Target, the crossover junction endodeoxyribonuclease RusA: MSKLKLGEELINLTEFFMAMEPPTVTHQEHKVTIVNGRPVFYDPPELKAAKEKLIGNLYKYRIMEPYRTGVRLITKWCFPKKEHKDGEYRITKPDTDNLQKMLKDCMTLVGFWKDDALVASEITEKFWAKTPGIYIRIEEL

Starting design, a 66-residue minibinder: MRWWRREMLRFQKRTGIEFNGEEFEREVEELEEAFDRGEVSDDEFGKRFLRLVEQMNELLEKKRSQ

Predicted complex (target, then binder):
Amino acid sequence: MSKLKLGEELINLTEFFMAMEPPTVTHQEHKVTIVNGRPVFYDPPELKAAKEKLIGNLYKYRIMEPYRTGVRLITKWCFPKKEHKDGEYRITKPDTDNLQKMLKDCMTLVGFWKDDALVASEITEKFWAKTPGIYIRIEEL
Amino acid sequence: MRWWRREMLRFQKRTGIEFNGEEFEREVEELEEAFDRGEVSDDEFGKRFLRLVEQMNELLEKKRSQ
Repeated sequence: MSKLKLGEELINLTEFFMAMEPPTVTHQEHKVTIVNGRPVFYDPPELKAAKEKLIGNLYKYRIMEPYRTGVRLITKWCFPKKEHKDGEYRITKPDTDNLQKMLKDCMTLVGFWKDDALVASEITEKFWAKTPGIYIRIEEL
Repeated sequence: MRWWRREMLRFQKRTGIEFNGEEFEREVEELEEAFDRGEVSDDEFGKRFLRLVEQMNELLEKKRSQ
């Protein structure tokens, strides 16, 4: 966790880039079953594998203390460009809200914040890119 | 103390639900150390870590239903 000084105020800043092929499987593929008369949501194997991949990459950037105040989360999802131009916005599935839900669930498990309810500001973009990965920046509010 | 250990203890204190956390703590610490030493790949770490979380959640659900 790095800090920037603005006058006499310190601002906590977490910023990194995970070099990886971002997952395209998201929470819309939830499964539901009944256990002891209650509905239980479970992740299909593909979603579970996507979360495993995210956790392993995120854990390298784990912080010692979770954020406990409101934060702004900034993400850039960079998918392998294929025939697209580098930096072109991706305007096809997966949907950004589903990507963010999956990522925030994983970031909570790794320990970036106490509860993802603290993410009060969220800015996300998705692109086709020559260098695939996920850019993440957390700013204290 | 790691943040997840702290959260586990707070949960136990708030709910009164007891479970043996020492084995889970040991497993997570061993996995983390192996990962930091480069002995566990990113994919393998993610698999093992998520499995440990699932096991903890299963235990807590059983305790709540008793």

The site on RusA comprised a helical stretch from K48 to Y59, the loop after it (K60, R62, E65, P66), and a neighboring segment from T108 to K114. It offered nonpolar surface at I55, Y59 and L109, bordered by mostly positive side chains. The binder approached it with three helices. All structures and binding effects described here come from computation, and none was measured in a laboratory.

## Design 1

R14K+K47Q+F49Y was made from the starting design. In binder helix 1, R14 lay near the like-charged target K114. In helix 3, K47 rested against target E52, and F49 against target I55, Y59 and L109.

The predicted effect was neutral, and the starting design was kept. K14 had no lasting contact and Q47 still met E52. Y49 stayed on I55 and Y59 and hydrogen-bonded to the L109 backbone, with no net benefit in this combination.

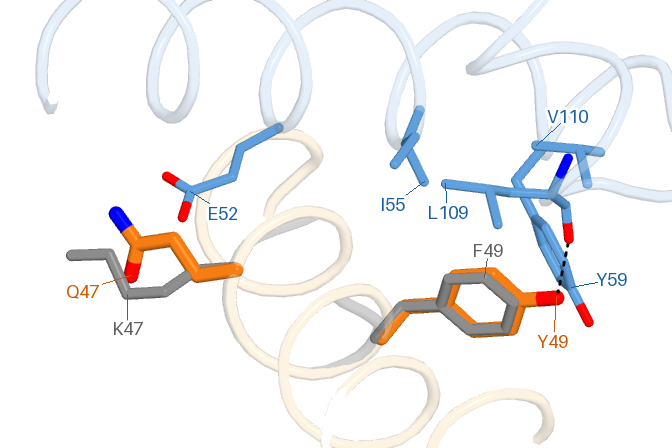
F49Y and K47Q beside target E52, I55, Y59 and L109, with old side chains gray, new ones orange and target residues blue. Dashes in these pictures mark polar contacts in a single prediction; the text goes by what most predictions agree on, which may be fewer bonds.

## Design 2

E7W+F35E changed E7, which only grazed target K114, and helix 2 residue F35, which lay against target Y59 and K60.

This was computed to be strongly unfavorable, and no reliable binding arrangement emerged. Replacing an aromatic ring with a carboxylate probably removed useful packing, though the bulky W7 may also have contributed.

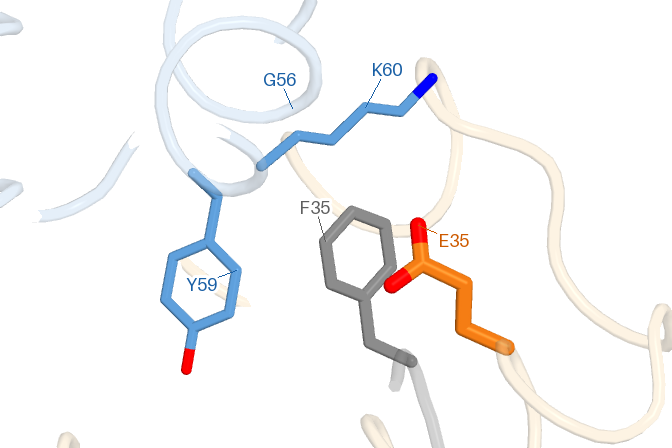
F35E with target G56, Y59 and K60.

## Design 3

R14K+D42P paired the substitution near target K114 with one early in helix 3, where D42 touched target G56 and formed a salt bridge with K60.

The predicted effect was positive, making this the best design so far, and both substitutions were carried forward. P42 kept the G56 contact without the salt bridge, while K14 no longer sat close to K114. Proline often suits the start of a helix, and its compact ring may fit the flat surface over a glycine. Reduced repulsion at position 14 could also have helped.

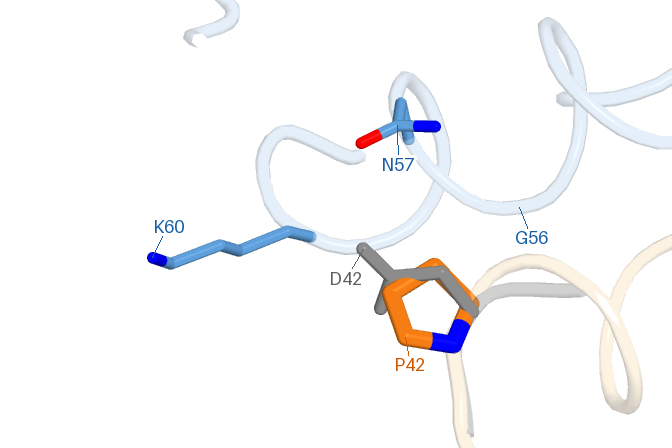
D42P with target G56, N57 and K60.

## Design 4

R10Y+S65A replaced R10, whose positive charge was near target K114, and S65, which had no persistent target contact.

The computed effect was negligible, so design 3 stayed. Y10 only brushed K114 and A65 remained clear of the target. Removing this like-charge pairing apparently offered little.

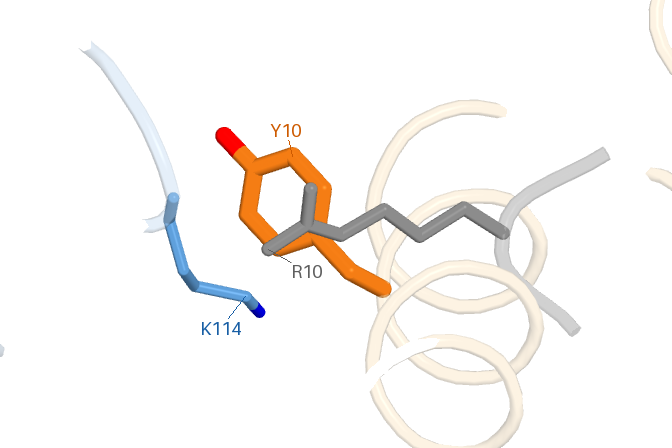
R10Y with target K114.

## Design 5

E32Y+P42K+F45G altered three interface residues. In helix 2, E32 lay against target Y59 and R62, hydrogen-bonding to the first and forming a salt bridge with the second. P42 touched target G56, and F45 touched Y59.

The predicted effect was strongly negative, with no dependable placement of the binder. Any of the three could be responsible: Y32 lacked the carboxylate, K42 brought positive charge toward target K60, and G45 removed a ring while probably weakening its helix.

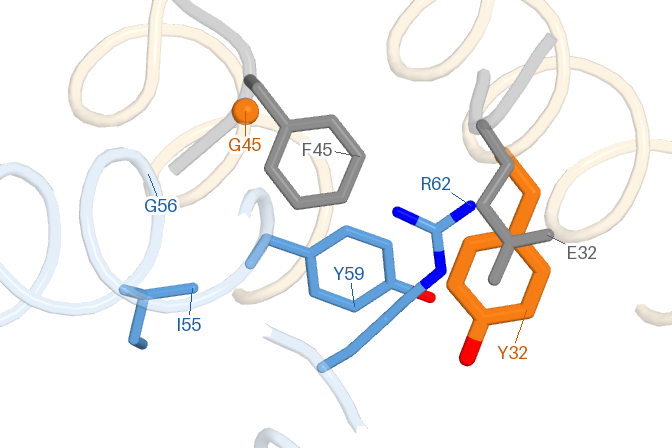
E32Y and F45G laid onto the earlier design's pose, with target I55, G56, Y59 and R62.

## Design 6

F49Y+N57L changed helix 3. F49 lay against target I55 and Y59, while binder N57 made no lasting contact.

The pair was computed to be favorable and became the best design so far. Y49 kept the ring packing and added a hydrogen bond to the target L109 backbone. L57 stayed off the target, and binder W3 and E32 lost their contacts with target G111 and R62, respectively. The hydrogen bond is a plausible contributor, but it also appeared in the neutral design 1, so the helix-favoring leucine or the changed background may have mattered.

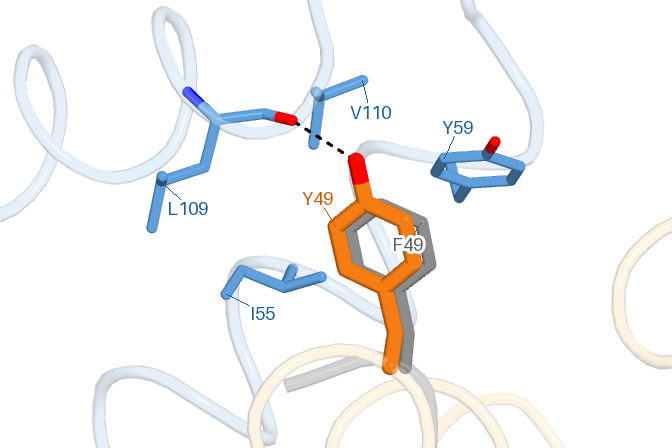
F49Y with target I55, Y59, L109 and V110.

## Design 7

R2P+F11Y replaced R2, which hydrogen-bonded to target Y59 from the binder's N-terminal loop, and F11, which had no regular target contact.

The predicted effect was negative. Neither new residue engaged the target. Binder W3 lost its hydrogen bond to the target L109 backbone while gaining contacts with P66, T108 and G111. Proline cannot donate a hydrogen bond and may also have repositioned its neighbor.

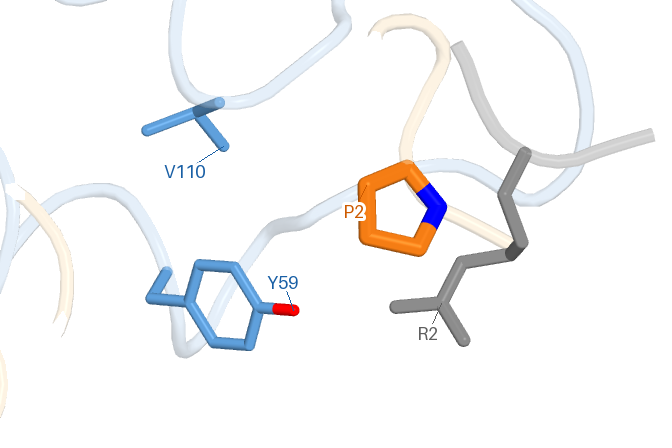
R2P with target Y59 and V110, the old binder laid onto the new pose.

## Design 8

R6H+P42F+L57E changed R6, near the like-charged target R68; P42, against target G56; and L57, away from the target.

The combination was computed to be highly unfavorable and yielded no trustworthy complex. Phenylalanine may have been too large for the space over G56, although the other substitutions could share the blame.

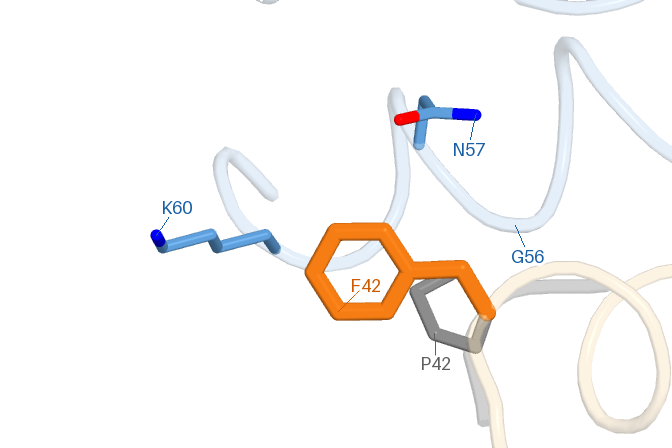
P42F with target G56, N57 and K60.

## Design 9

P42T+D43W replaced adjacent helix 3 residues. P42 sat on target G56, and D43 just reached target K53.

The predicted effect was sharply negative. The binder shifted, leaving T42 against target I55 and W43 without a stable partner. The pair may have disturbed how the start of this helix was seated.

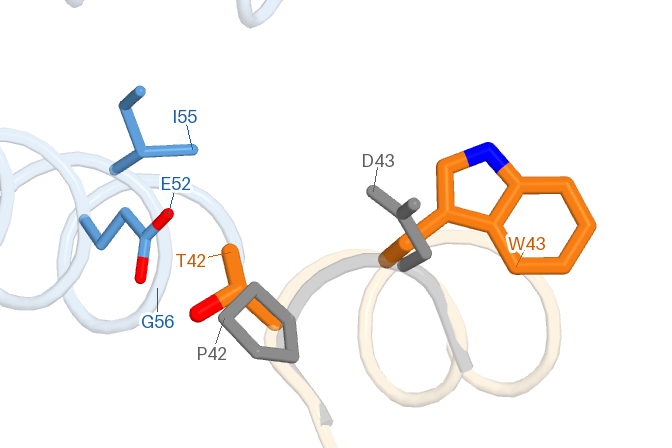
P42T and D43W with target E52, I55 and G56, the old binder laid onto the new pose.

## Design 10

R10K+E61K changed R10, now in only marginal contact with target K114, and E61, which lay outside the interface.

There was essentially no predicted effect, and design 6 remained the best design so far. Neither lysine held a target contact, consistent with both positions being peripheral.

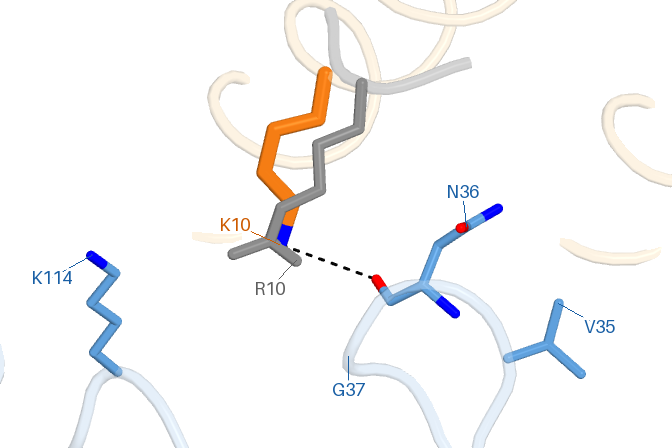
R10K with target V35, N36, G37 and K114.

## Design 11

W3V+P42D replaced helix 1 residue W3, which lay against target L109 and hydrogen-bonded to its backbone, and P42, which touched target G56.

This was computed to be unfavorable. V3 touched target G111 instead of L109. D42 restored the salt bridge to K60, binder E32 regained its bridge to R62, and binder F45 reached I55. These gains apparently did not offset giving up the tryptophan, the proline or both.

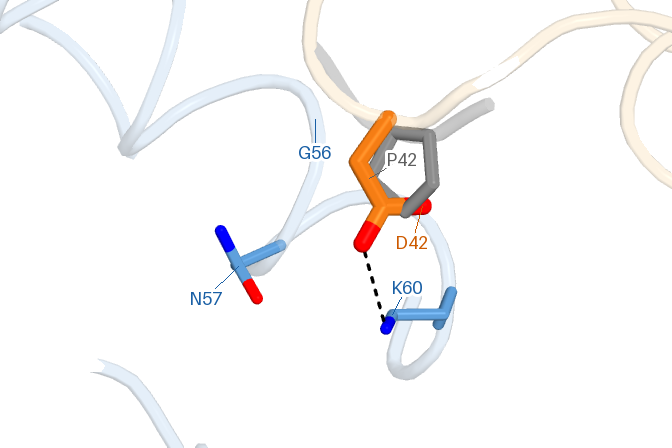
P42D with target G56, N57 and K60.

## Design 12

E54W+L57M changed E54, which formed a salt bridge from helix 3 to target K48, and L57, which made no lasting contact.

The predicted effect was negative. Neither new side chain engaged the target, and binder L50 also lost its contact with K48. The likeliest cost was leaving that lysine without an acidic partner.

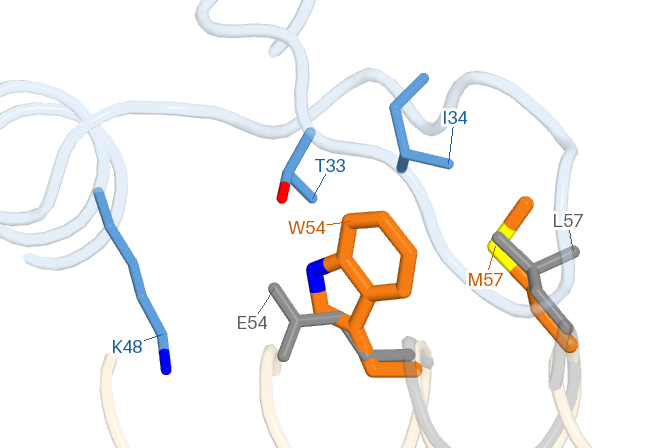
E54W and L57M with target T33, I34 and K48.

## Design 13

E32R+R51K replaced E32, which lay against target Y59 and hydrogen-bonded to it, and R51, which had no persistent target contact.

The result was computed to be very unfavorable, and the binder could not be placed with confidence. R51K was conservative, so the charge reversal near target R62 is the more likely cause.

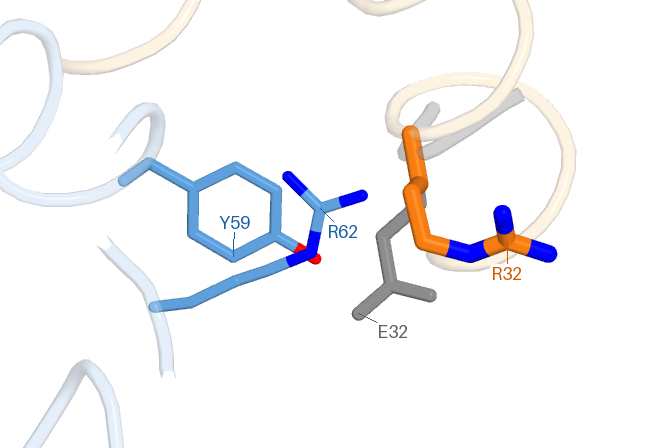
E32R with target Y59 and R62.

## Design 14

E7D+R64V changed residues in helices 1 and 3, neither of which held a target contact.

The predicted effect was negative, even though D7 formed a salt bridge with target K114. V64 remained off the target. The contacts do not explain the decline, though both new residues favor helices less than those they replaced.

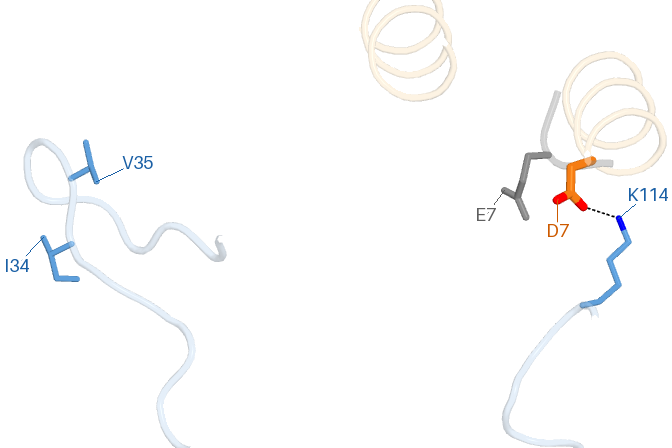
E7D with target I34, V35 and K114.

## Design 15

E7V+K13N+E54D replaced E7 and K13, both without regular target contacts, and E54, the salt-bridge partner of target K48.

The set was computed to be favorable, and all three substitutions were carried forward in the new best design so far. D54 kept the bridge with a shorter side chain, while V7 and N13 stayed clear of the target. With the contacts unchanged, the source of the gain was unclear.

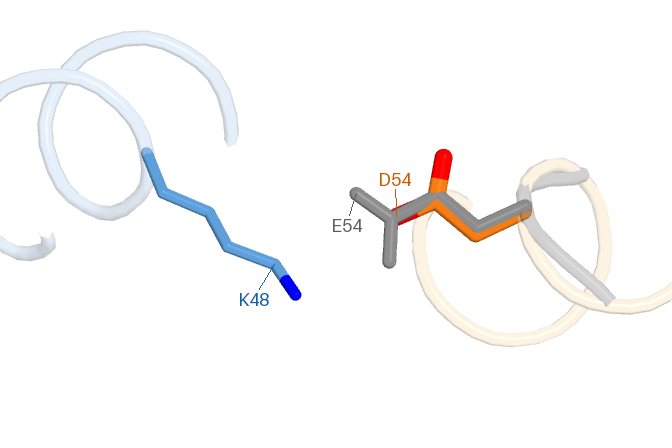
E54D with target K48.

## Design 16

W3V+M8K+F11Y changed helix 1. W3 packed against target L109 and hydrogen-bonded to its backbone, whereas M8 and F11 had no lasting target contacts.

The predicted effect was strongly negative. V3 met target V110 instead, K8 and Y11 did not engage the target, and binder E32 recovered its salt bridge to R62. Beyond the loss of the tryptophan, more polar residues at 8 and 11 may have disrupted the binder's own packing.

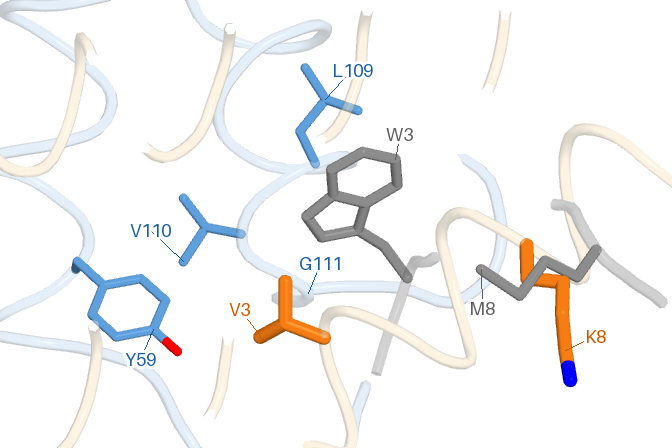
W3V and M8K with target Y59, L109, V110 and G111, the old binder laid onto the new pose.

## Design 17

W3V+K47R replaced W3, with its packing and hydrogen bond at target L109, and K47, which rested on target E52.

The pair was computed to be unfavorable. R47 preserved the E52 contact, and V3 moved against target Y59, R62 and V110. Binder R6 gained contact with P66 and a hydrogen bond to the M64 backbone, and binder R10 bonded to the K114 backbone. Every design containing W3V declined, suggesting that such contacts could not replace the indole's hold on L109.

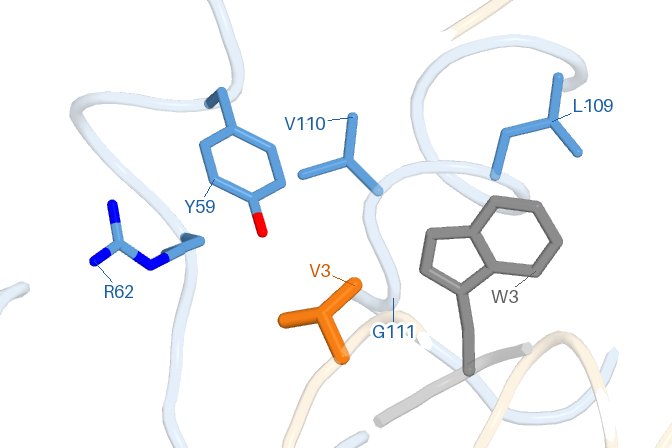
W3V with target Y59, R62, L109, V110 and G111, the old binder laid onto the new pose.

## Design 18

R2P+E32V changed two residues that each hydrogen-bonded to target Y59, with E32 also lying against it.

The predicted effect was negative. V32 still touched Y59, but P2 did not, and both hydrogen bonds were gone. Nonpolar contact alone seemed insufficient around this tyrosine.

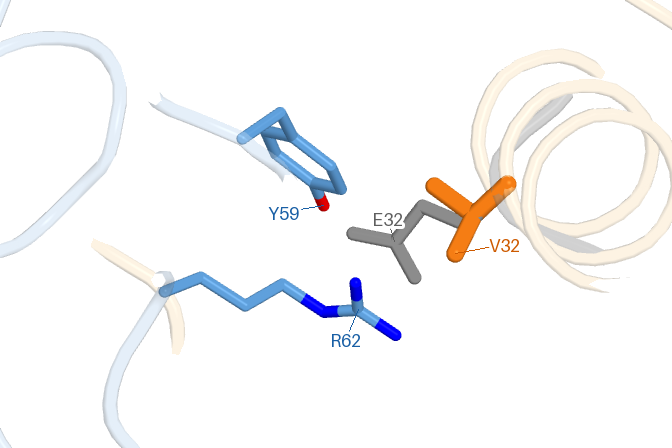
E32V with target Y59 and R62.

## Final design

Design 15 was the best overall: MRWWRRVMLRFQNKTGIEFNGEEFEREVEELEEAFDRGEVSPDEFGKRYLRLVDQMLELLEKKRSQ

It carried E7V+K13N+R14K+D42P+F49Y+E54D+N57L. Its predicted binding was far better than that of the starting design, and its interface was modelled with confidence.

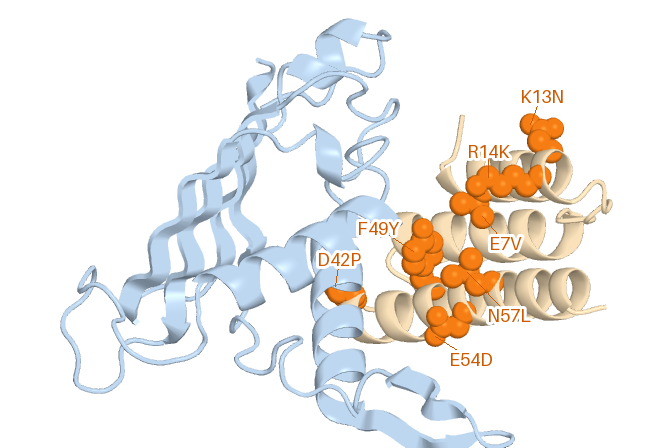
The whole final complex, with the target pale blue, the binder pale orange and the side chains that differ from the start as orange spheres.

The predictions favor a binder that surrounds target Y59, with aromatic rings at binder positions 35, 45 and 49 and hydrogen bonds from R2 and E32. Tyrosine at 49 also covers target I55 and reaches the L109 backbone, while tryptophan at 3 supplies both packing and a hydrogen bond at L109. Compact proline at 42 suits the surface over target G56. Along the target helix, binder L50 covers K51, E52 and I55, and binder K47 meets E52. Acidic residues at binder positions 36 and 54 pair with target R62 and K48.

The predictions argue against shrinking W3, removing the rings at 35 or 45, placing bulky side chains at 42, putting positive charge at 32, or giving up the acid at 54 or the hydrogen bonds to Y59. Added salt bridges to target K60 or K114 did not ensure a gain. Because substitutions were always made in groups, these preferences are inferences, best supported where a pattern recurred, as at binder positions 2, 3, 32 and 42.